A tyrosine on one of the target's helices is the most distinctive residue of this site, and the starting nanobody surrounds it with side chains from both its framework and its binding loops (CDRs). The target is a helix-turn-helix domain-containing protein from Sphingobium, possibly represented here by a single domain.

Target sequence: MASNYPNSPGAYPVDTSIAAADAVAPSVSYLQKLILAVLRSVGAYGATGDEIAERLGWERFRVRPRTSELRVLRKIVDSGARRKSQSGIASIVWVLAEHAPKGGDA

Starting nanobody sequence: QVQLVESGGGLVQPGGRLRLSCAASGFTLPIEFTQWYRQSPGTERELVAAIFSADGDTDYGDSVKGRFTISRDNAKTTVYLEMNSLKPEDTATYYCSAYDGRRLYWGRGTQVTVSS

Structure prediction before any mutation:
């Protein structure tokens, strides 16, 4: 688990100093590949940013830069579906581009 | 019960080599990726290597590139870390981790000590 050893969920995987360093793994690399693996595993059902973070044991805020990058690269898409977090905020349900909504035809 | 068991750690002199193994058992879903992390006392844990099942792709931490190699057997039940040209800075507890499509699992770790 990235948050602490051996990681438990819920704990943000790295402290603020790591996140503040914004030492983002360069390019389409390890961190993006982890998100792609999660989205592959959930198929067309997809995952919200919070669900991705939970599965990887990451802090919630680590996911958005990676999904933003992956969307620009056209490797993931907004499915059109929304799911709520515990806070009640509806979030984008991401899917791999191969699961793009056919009705949205895009 | 899902289990990841690391083995192969030990005491080795600088310049030496070790091979770590991560044996997976009890998984009922395909493992999507397996990774090695390490942690020394007083430090944050760091990625050592990862291998992805979909395409066999790998990633390495910068401090180990060219010296360590991650691989897996054809049955995908054991993942290896070949560690060459070991340095005192490689001294750490090495943890195996695997994602099975539902969650990330961690092993208990194996100690590697590089010391003269």
């Amino acid at each position: 688990m990235a948050s602490n050893y051996p990681n438990s969920p819920g704990a943000y995987p790295v402290d603020t100093s790591i996140a503040a360093a914004d030492a983002v793994a360069p390019s389409v690399s390890y961190l993006q590949k982890l998100i792609l693996a999660v989205l592959r595993s959930v198929g067309a059902y997809g995952a919200t940013g919070d669900e991705i973070a939970e599965r990887l044991g990451w802090e919630r805020f680590r996911v958005r830069p990676r999904t933003s990058e992956l969307r620009v690269l056209r490797k993931i898409v907004d499915s059109g579906a929304r799911r709520k977090s515990q806070s009640g905020i509806a979030s984008i349900v991401w899917v791999l581009a191969e699961h793009a909504p056919k009705g949205g035809d895009a | 019960q899902v289990q990841l068991v690391e083995s192969g750690g030990g005491l080795v002199q600088p310049g030496g080599r070790l091979r770590l193994s991560c044996a997976a058992s009890g998984f009922t879903l395909p493992i999507e990726f397996t990774q090695w992390y390490r942690q020394s006392p007083g430090t944050e844990r760091e990625l050592v290597a990862a291998i992805f099942s979909a395409d066999g792709d790998t990633d390495y931490g910068d401090s180990v590139k060219g010296r360590f190699t991650i691989s897996r057997d054809n049955a995908k039940t054991t993942v290896y870390l070949e560690m060459n040209s070991l340095k005192p800075e490689d001294t750490a507890t090495y943890y195996c981790s695997a994602y099975d499509g539902r969650r990330l699992y961690w092993g208990r770790g194996t100690q590697v000590t590089v010391s003269s």

Nothing is measured in the laboratory: the structures are predicted, and each effect is judged from the computed interface. Numbering runs sequentially along each chain and follows no antibody scheme.

At the start, target Tyr30 hydrogen-bonds to binder Gln35 and Tyr37 and rests against binder Leu47, Ala50, Phe52 and Asp59. Target Lys33 pairs with aspartates in CDR2, while CDR3 reaches target Val38, Ser41 and Arg55. Each round makes replacements in the working design, the best binder so far, and is compared with it.

## Round 1: Position 35

Gln35 to Met replaces the CDR1 amide that hydrogen-bonds to target Tyr30. The variant is predicted to bind far worse and is dropped. It cannot be placed reliably on the target, but methionine's inability to supply the same hydrogen bond is a plausible cause.

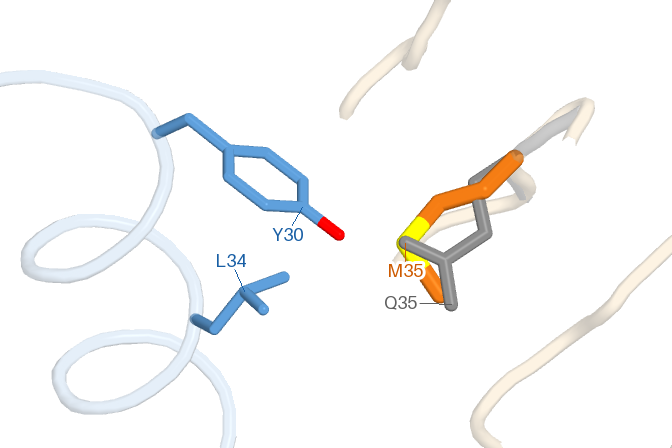
Gln35 to Met, overlaid on the earlier pose, with the old side chain gray, the new one orange, and target Tyr30 and Leu34 blue. The close-ups each come from a single predicted structure, whose polar contacts are dashed; some don't hold up in repeat predictions, and the text doesn't count them.

## Round 2: Positions 30, 32 and 103

Pro30 to Ser, Glu32 to Ala and Arg103 to Pro come together. Of the old residues, only Glu32 touches the target steadily, at Ser41. The set is predicted to be helpful and enters the working design.

The binder shifts, bringing Pro103 against target Arg55. Binder Leu104 gains a backbone-to-backbone hydrogen bond with that arginine and contact with target Leu56. This closer CDR3 fit may outweigh the losses, including binder Tyr37's hydrogen bond, though no single replacement can be credited.

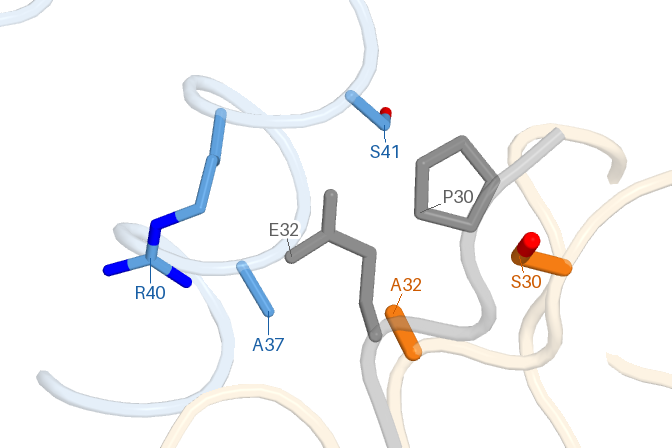
Glu32 to Ala and Pro30 to Ser, with target Ala37, Arg40 and Ser41.

## Round 3: Position 52

Phe52 to Gly removes a CDR2 ring lying across target Tyr30, Lys33 and Leu34. This is predicted to be very harmful, so Phe52 stays. No dependable pose emerges; glycine probably leaves a gap over the helix and loosens the loop.

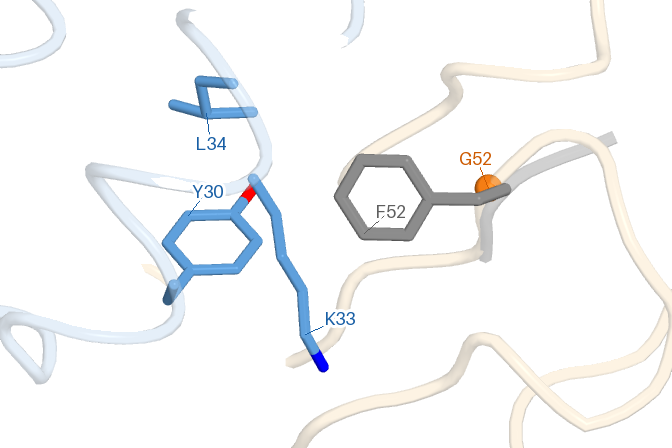
Phe52 to Gly, overlaid on the earlier pose, with target Tyr30, Lys33 and Leu34.

## Round 4: Position 59

Asp59 to Phe exchanges a CDR2 acid that touches target Tyr30 and forms a salt bridge with target Lys33. Predicted to bind better, the variant becomes the working design.

The ring covers target Ser29, Tyr30 and Lys33. In the shifted pose, binder Asp55 pairs with Lys33 and binder Tyr37 regains its hydrogen bond to Tyr30. The design thus appears to gain nonpolar packing while still balancing the lysine's charge.

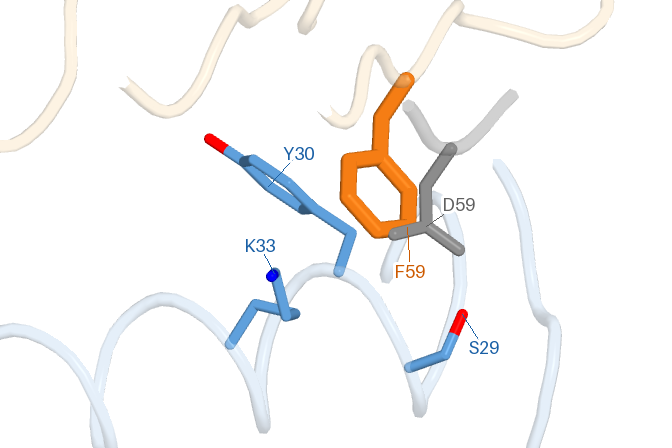
Asp59 to Phe, with target Ser29, Tyr30 and Lys33.

## Round 5: Positions 35, 59 and 101

Gln35 to Ile and Phe59 to Tyr alter partners of target Tyr30, while Gly101 to Asp changes a CDR3 residue whose backbone bonds to target Arg55. The combination is predicted to bind worse and is set aside.

Tyr59 keeps the ring's contacts and adds a hydrogen bond to the backbone of target Val28, and Asp101 retains the backbone bond. Ile35 touches target Tyr30 and Leu34 without a hydrogen bond. That loss would fit round 1, but its effect is not isolated.

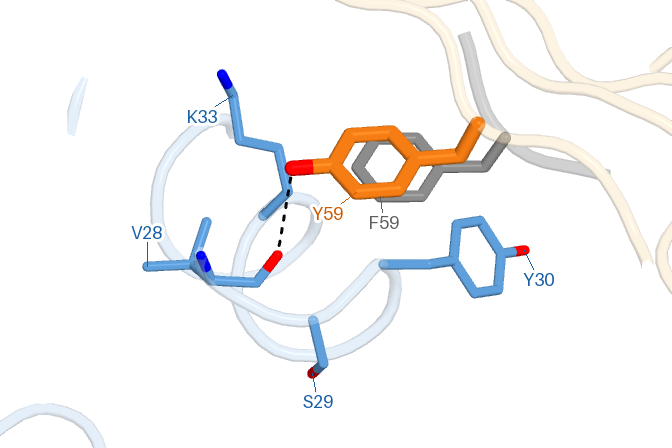
Phe59 to Tyr, with target Val28, Ser29, Tyr30 and Lys33.

## Round 6: Position 59

Phe59 to Trp enlarges the ring covering target Ser29, Tyr30 and Lys33. The prediction is for far worse binding, and Phe59 remains. Tryptophan reaches only Tyr30, and the shifted binder loses its Tyr37 hydrogen bond, suggesting that the double ring is too bulky here.

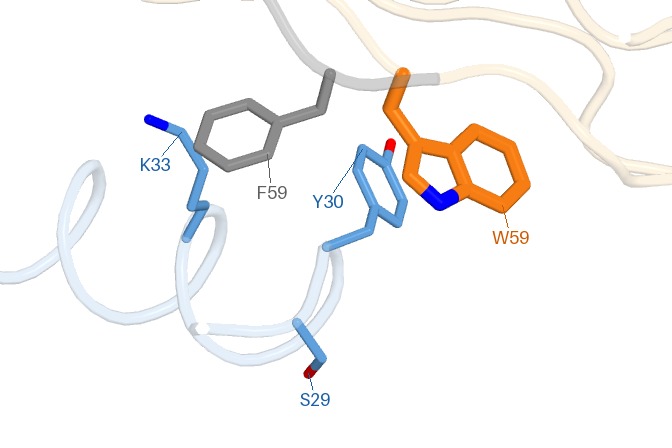
Phe59 to Trp, with target Ser29, Tyr30 and Lys33.

## Round 7: Position 103

Pro103 to Thr replaces a CDR3 residue resting on target Arg55. It is predicted to be harmless but brings no gain, and is not kept. Thr103 has no lasting contact and binder Leu104 loses its backbone bond. New hydrogen bonds from binder Tyr99 to target Arg55 and binder Gly101 to target Ser41 may compensate.

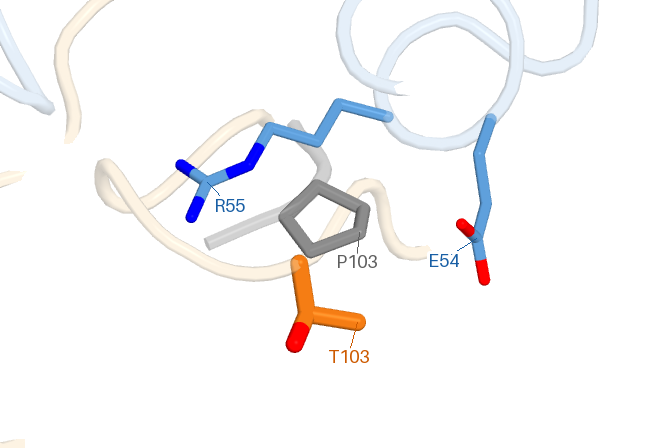
Pro103 to Thr, with target Glu54 and Arg55.

## Round 8: Positions 50, 55 and 104

This round combines Ala50 to Ile, Asp55 to Asn and Leu104 to Glu. On the target, the alanine touches Tyr30, the aspartate pairs with Lys33, and the leucine meets Arg55 and Leu56. The set is predicted to be very harmful and is discarded. Without a trustworthy pose, crowding, a lost salt bridge and a charge beside Leu56 all remain possible causes.

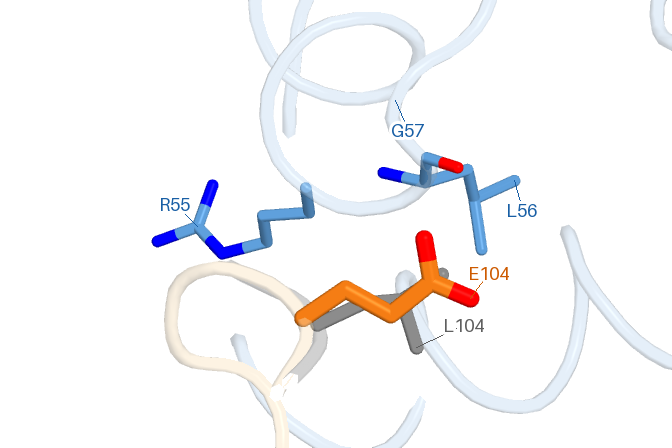
Leu104 to Glu, overlaid on the earlier pose, with target Arg55, Leu56 and Gly57.

## Round 9: Positions 59, 102 and 103

Phe59 to Asp removes the ring over target Ser29, Tyr30 and Lys33. Arg102 to Leu and Pro103 to Arg change residues that respectively graze and rest on target Arg55. Together they are predicted to bind far worse, and none is kept.

Asp59 pairs with target Lys33, but binder Asp55's salt bridge and binder Tyr37's hydrogen bond disappear. Undoing round 4 probably explains part of the decline.

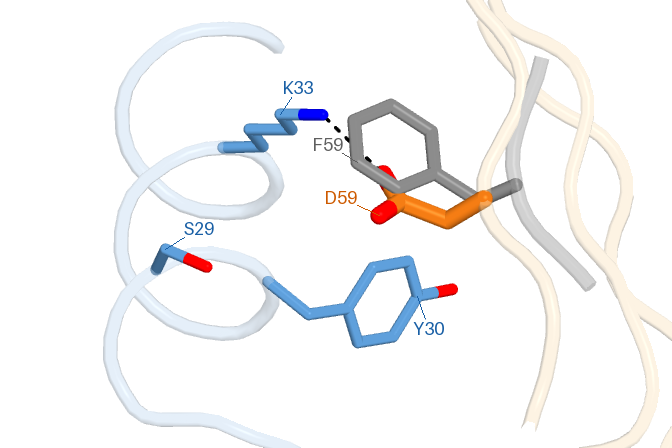
Phe59 to Asp, with target Ser29, Tyr30 and Lys33.

## Round 10: Position 57

Asp57 to Glu lengthens a CDR2 acid paired with target Lys33. Binding is predicted to be about the same, so Asp57 stays. The salt bridge survives a shift that costs binder Tyr37 its hydrogen bond. The flexible lysine seems to accept either acid.

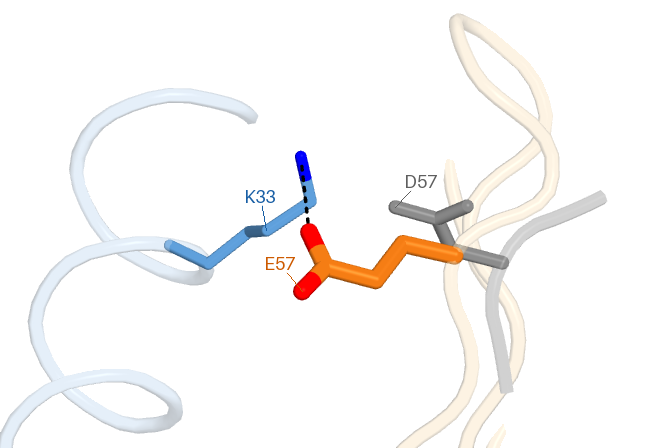
Asp57 to Glu, with target Lys33.

## Round 11: Positions 57 and 99

Asp57 to Gln neutralizes that same acid. Tyr99 to His shrinks a CDR3 ring that contacts target Val38, Ser41 and Arg55 and hydrogen-bonds to the serine. The pair is predicted to be very harmful and is dropped.

Gln57 holds target Lys33 by a hydrogen bond in place of the salt bridge, and His99 no longer reaches target Val38. Either loss could matter.

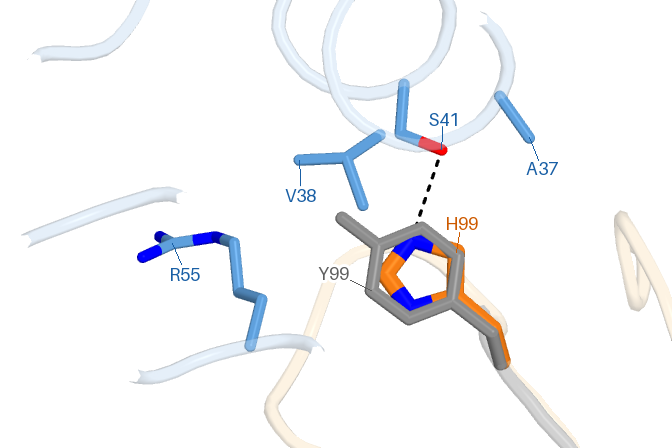
Tyr99 to His, with the old binder overlaid on the new pose beside target Ala37, Val38, Ser41 and Arg55.

## Round 12: Positions 99, 101 and 104

Tyr99 to Trp, Gly101 to Glu and Leu104 to Glu all change CDR3 partners of target Arg55. The variant is predicted to bind far worse and is not retained. Its placement is too uncertain for contacts to explain why, though it shares Leu104 to Glu with round 8.

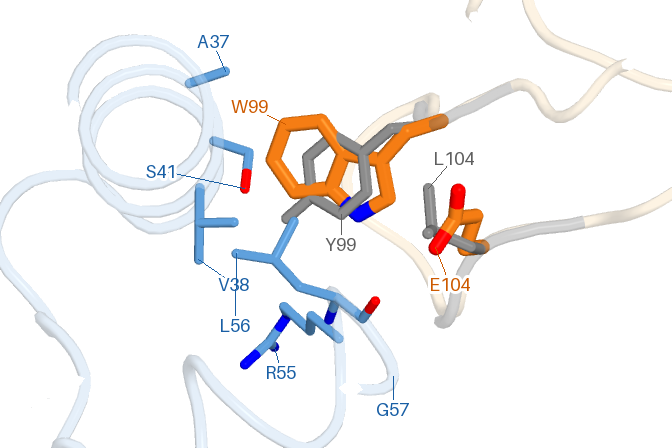
Tyr99 to Trp and Leu104 to Glu, overlaid on the earlier pose, with target Val38, Ser41, Arg55 and Leu56.

## Round 13: Positions 50, 59 and 99

Ala50 to Met and Phe59 to His alter neighbours of target Tyr30, and Tyr99 to Phe removes the hydroxyl from a partner of target Ser41. Worse binding is predicted, leaving the working design unchanged.

Met50 extends to target Leu34, His59 touches only Tyr30, and Phe99 loses Ser41. Binder Gln35 and Tyr37 also stop hydrogen-bonding to Tyr30, so lost polar contacts may outweigh the added packing.

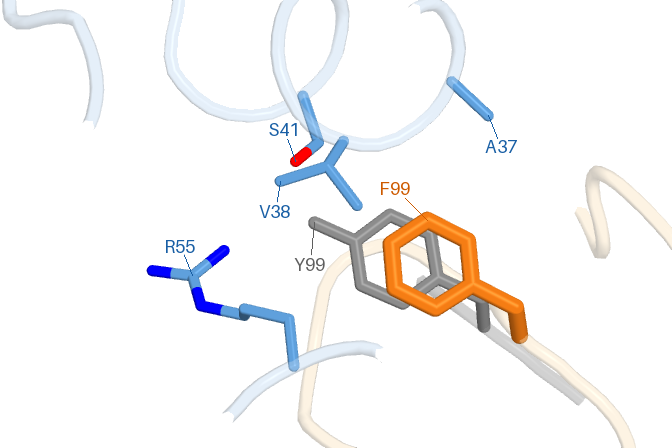
Tyr99 to Phe, with target Ala37, Val38, Ser41 and Arg55.

## Round 14: Positions 32, 99 and 101

Ala32 to Phe enlarges a residue that just brushes target Ala37, while Tyr99 to Glu and Gly101 to His change partners of target Arg55. Predicted to be very harmful, the set is discarded. No reliable complex is available to explain this, although losing the Tyr99 ring may contribute.

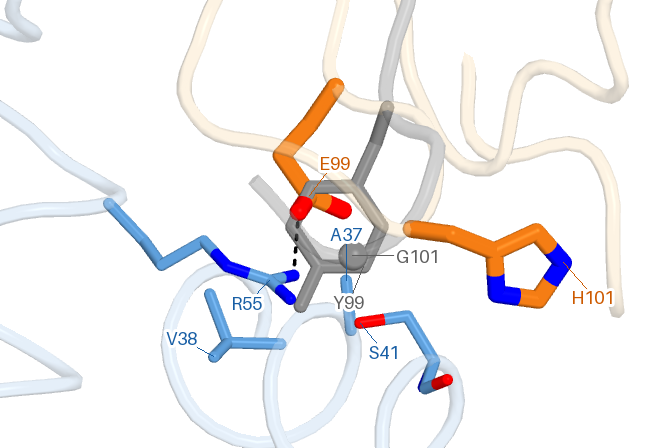
Tyr99 to Glu and Gly101 to His, with target Ala37, Val38, Ser41 and Arg55.

## Round 15: Positions 32 and 54

Ala32 to Leu and Ala54 to Glu extend small side chains, the first skimming target Ala37 and the second lacking a steady partner. The pair is predicted to be helpful and is carried forward.

Leu32 lies against target Arg40 and Ser41, and binder Glu54 forms a salt bridge with Arg40, while binder Phe52 slips off target Tyr30. Arginine has a nonpolar stem and a charged tip, which plausibly suits both replacements, though their contributions cannot be separated.

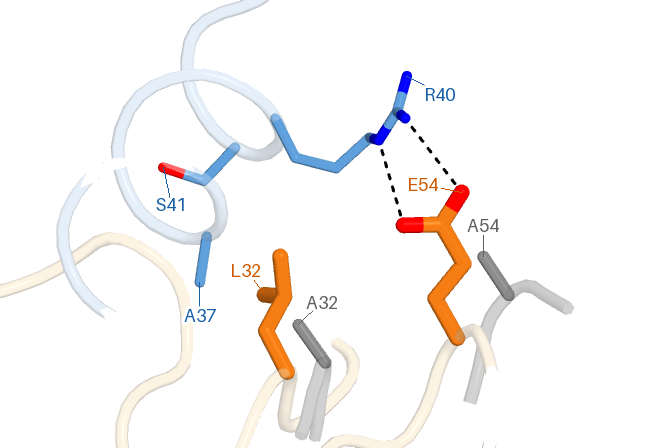
Ala32 to Leu and Ala54 to Glu, with target Ala37, Arg40 and Ser41.

## Round 16: Positions 33 and 101

Phe33 to Tyr adds a hydroxyl to the CDR1 ring on target Leu34 and Ala37. Gly101 to Asn adds a side chain where the backbone bonds to target Arg55. This variant is predicted to bind worse and is set aside.

Tyr33 gains target Leu56 and Asn101 hydrogen-bonds to target Ser41 and Arg55, while binder Pro103 leaves Arg55. These changes, mostly gains, do not explain the outcome.

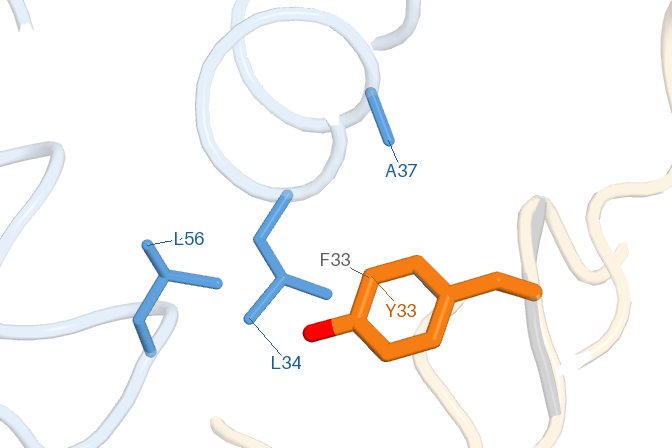
Phe33 to Tyr, with the old binder overlaid on the new pose beside target Leu34, Ala37 and Leu56.

## Round 17: Positions 32 and 59

Leu32 to Asp and Phe59 to Asp put acids in place of the leucine on target Arg40 and Ser41 and the ring on target Ser29, Tyr30 and Lys33. The pair is predicted to be very harmful and is dropped.

Asp32 scarcely reaches Ser41. Asp59 pairs with Lys33, but binder Asp55 and Tyr37 lose their bonds, as in round 9. Short acids apparently cannot stand in for the lost packing.

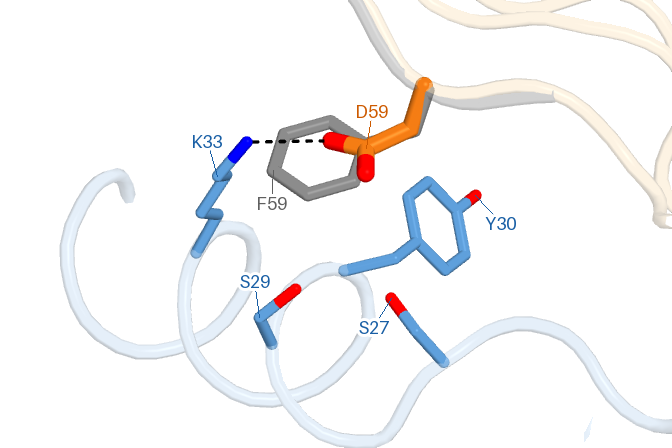
Phe59 to Asp, with the old binder overlaid on the new pose beside target Ser27, Ser29, Tyr30 and Lys33.

## What the predictions favor

The best design is that of round 15, which is predicted to bind far better than the start, with a confidently modelled interface. It carries Pro30 to Ser, Glu32 to Leu, Ala54 to Glu, Asp59 to Phe and Arg103 to Pro.

Final sequence: QVQLVESGGGLVQPGGRLRLSCAASGFTLSILFTQWYRQSPGTERELVAAIFSEDGDTFYGDSVKGRFTISRDNAKTTVYLEMNSLKPEDTATYYCSAYDGRPLYWGRGTQVTVSS

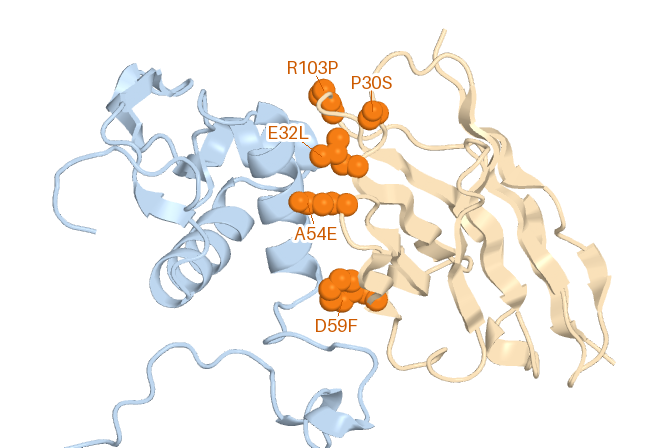
The final complex, with the target pale blue, the binder pale orange, and side chains that differ from the start as orange spheres.

Around target Tyr30, the predictions favor a hydrogen-bonding glutamine at binder position 35 and phenylalanine at 59, with Phe52 further along the helix. Single replacements support each of these choices. Binder Tyr37, Leu47 and Ala50 complete the tyrosine's surroundings, and binder Phe33 covers target Leu34 and Ala37.

The other preferences rest mainly on combined replacements and are less certain. Target Lys33 is matched by acids at binder positions 55 and 57, and target Arg40 by leucine at 32 and glutamate at 54. In CDR3, the favored residues are Tyr99, offering both ring and hydroxyl, and Gly101 and Leu104, whose backbones engage target Arg55. Position 57 tolerates glutamate, and 103 threonine.

The predictions argue against a nonpolar residue at binder position 35, removal of the ring at 52, and tryptophan or aspartate at 59. More tentatively, they disfavor replacing the packing side chains at 32, 99 and 104 with acids, even though target arginines lie nearby.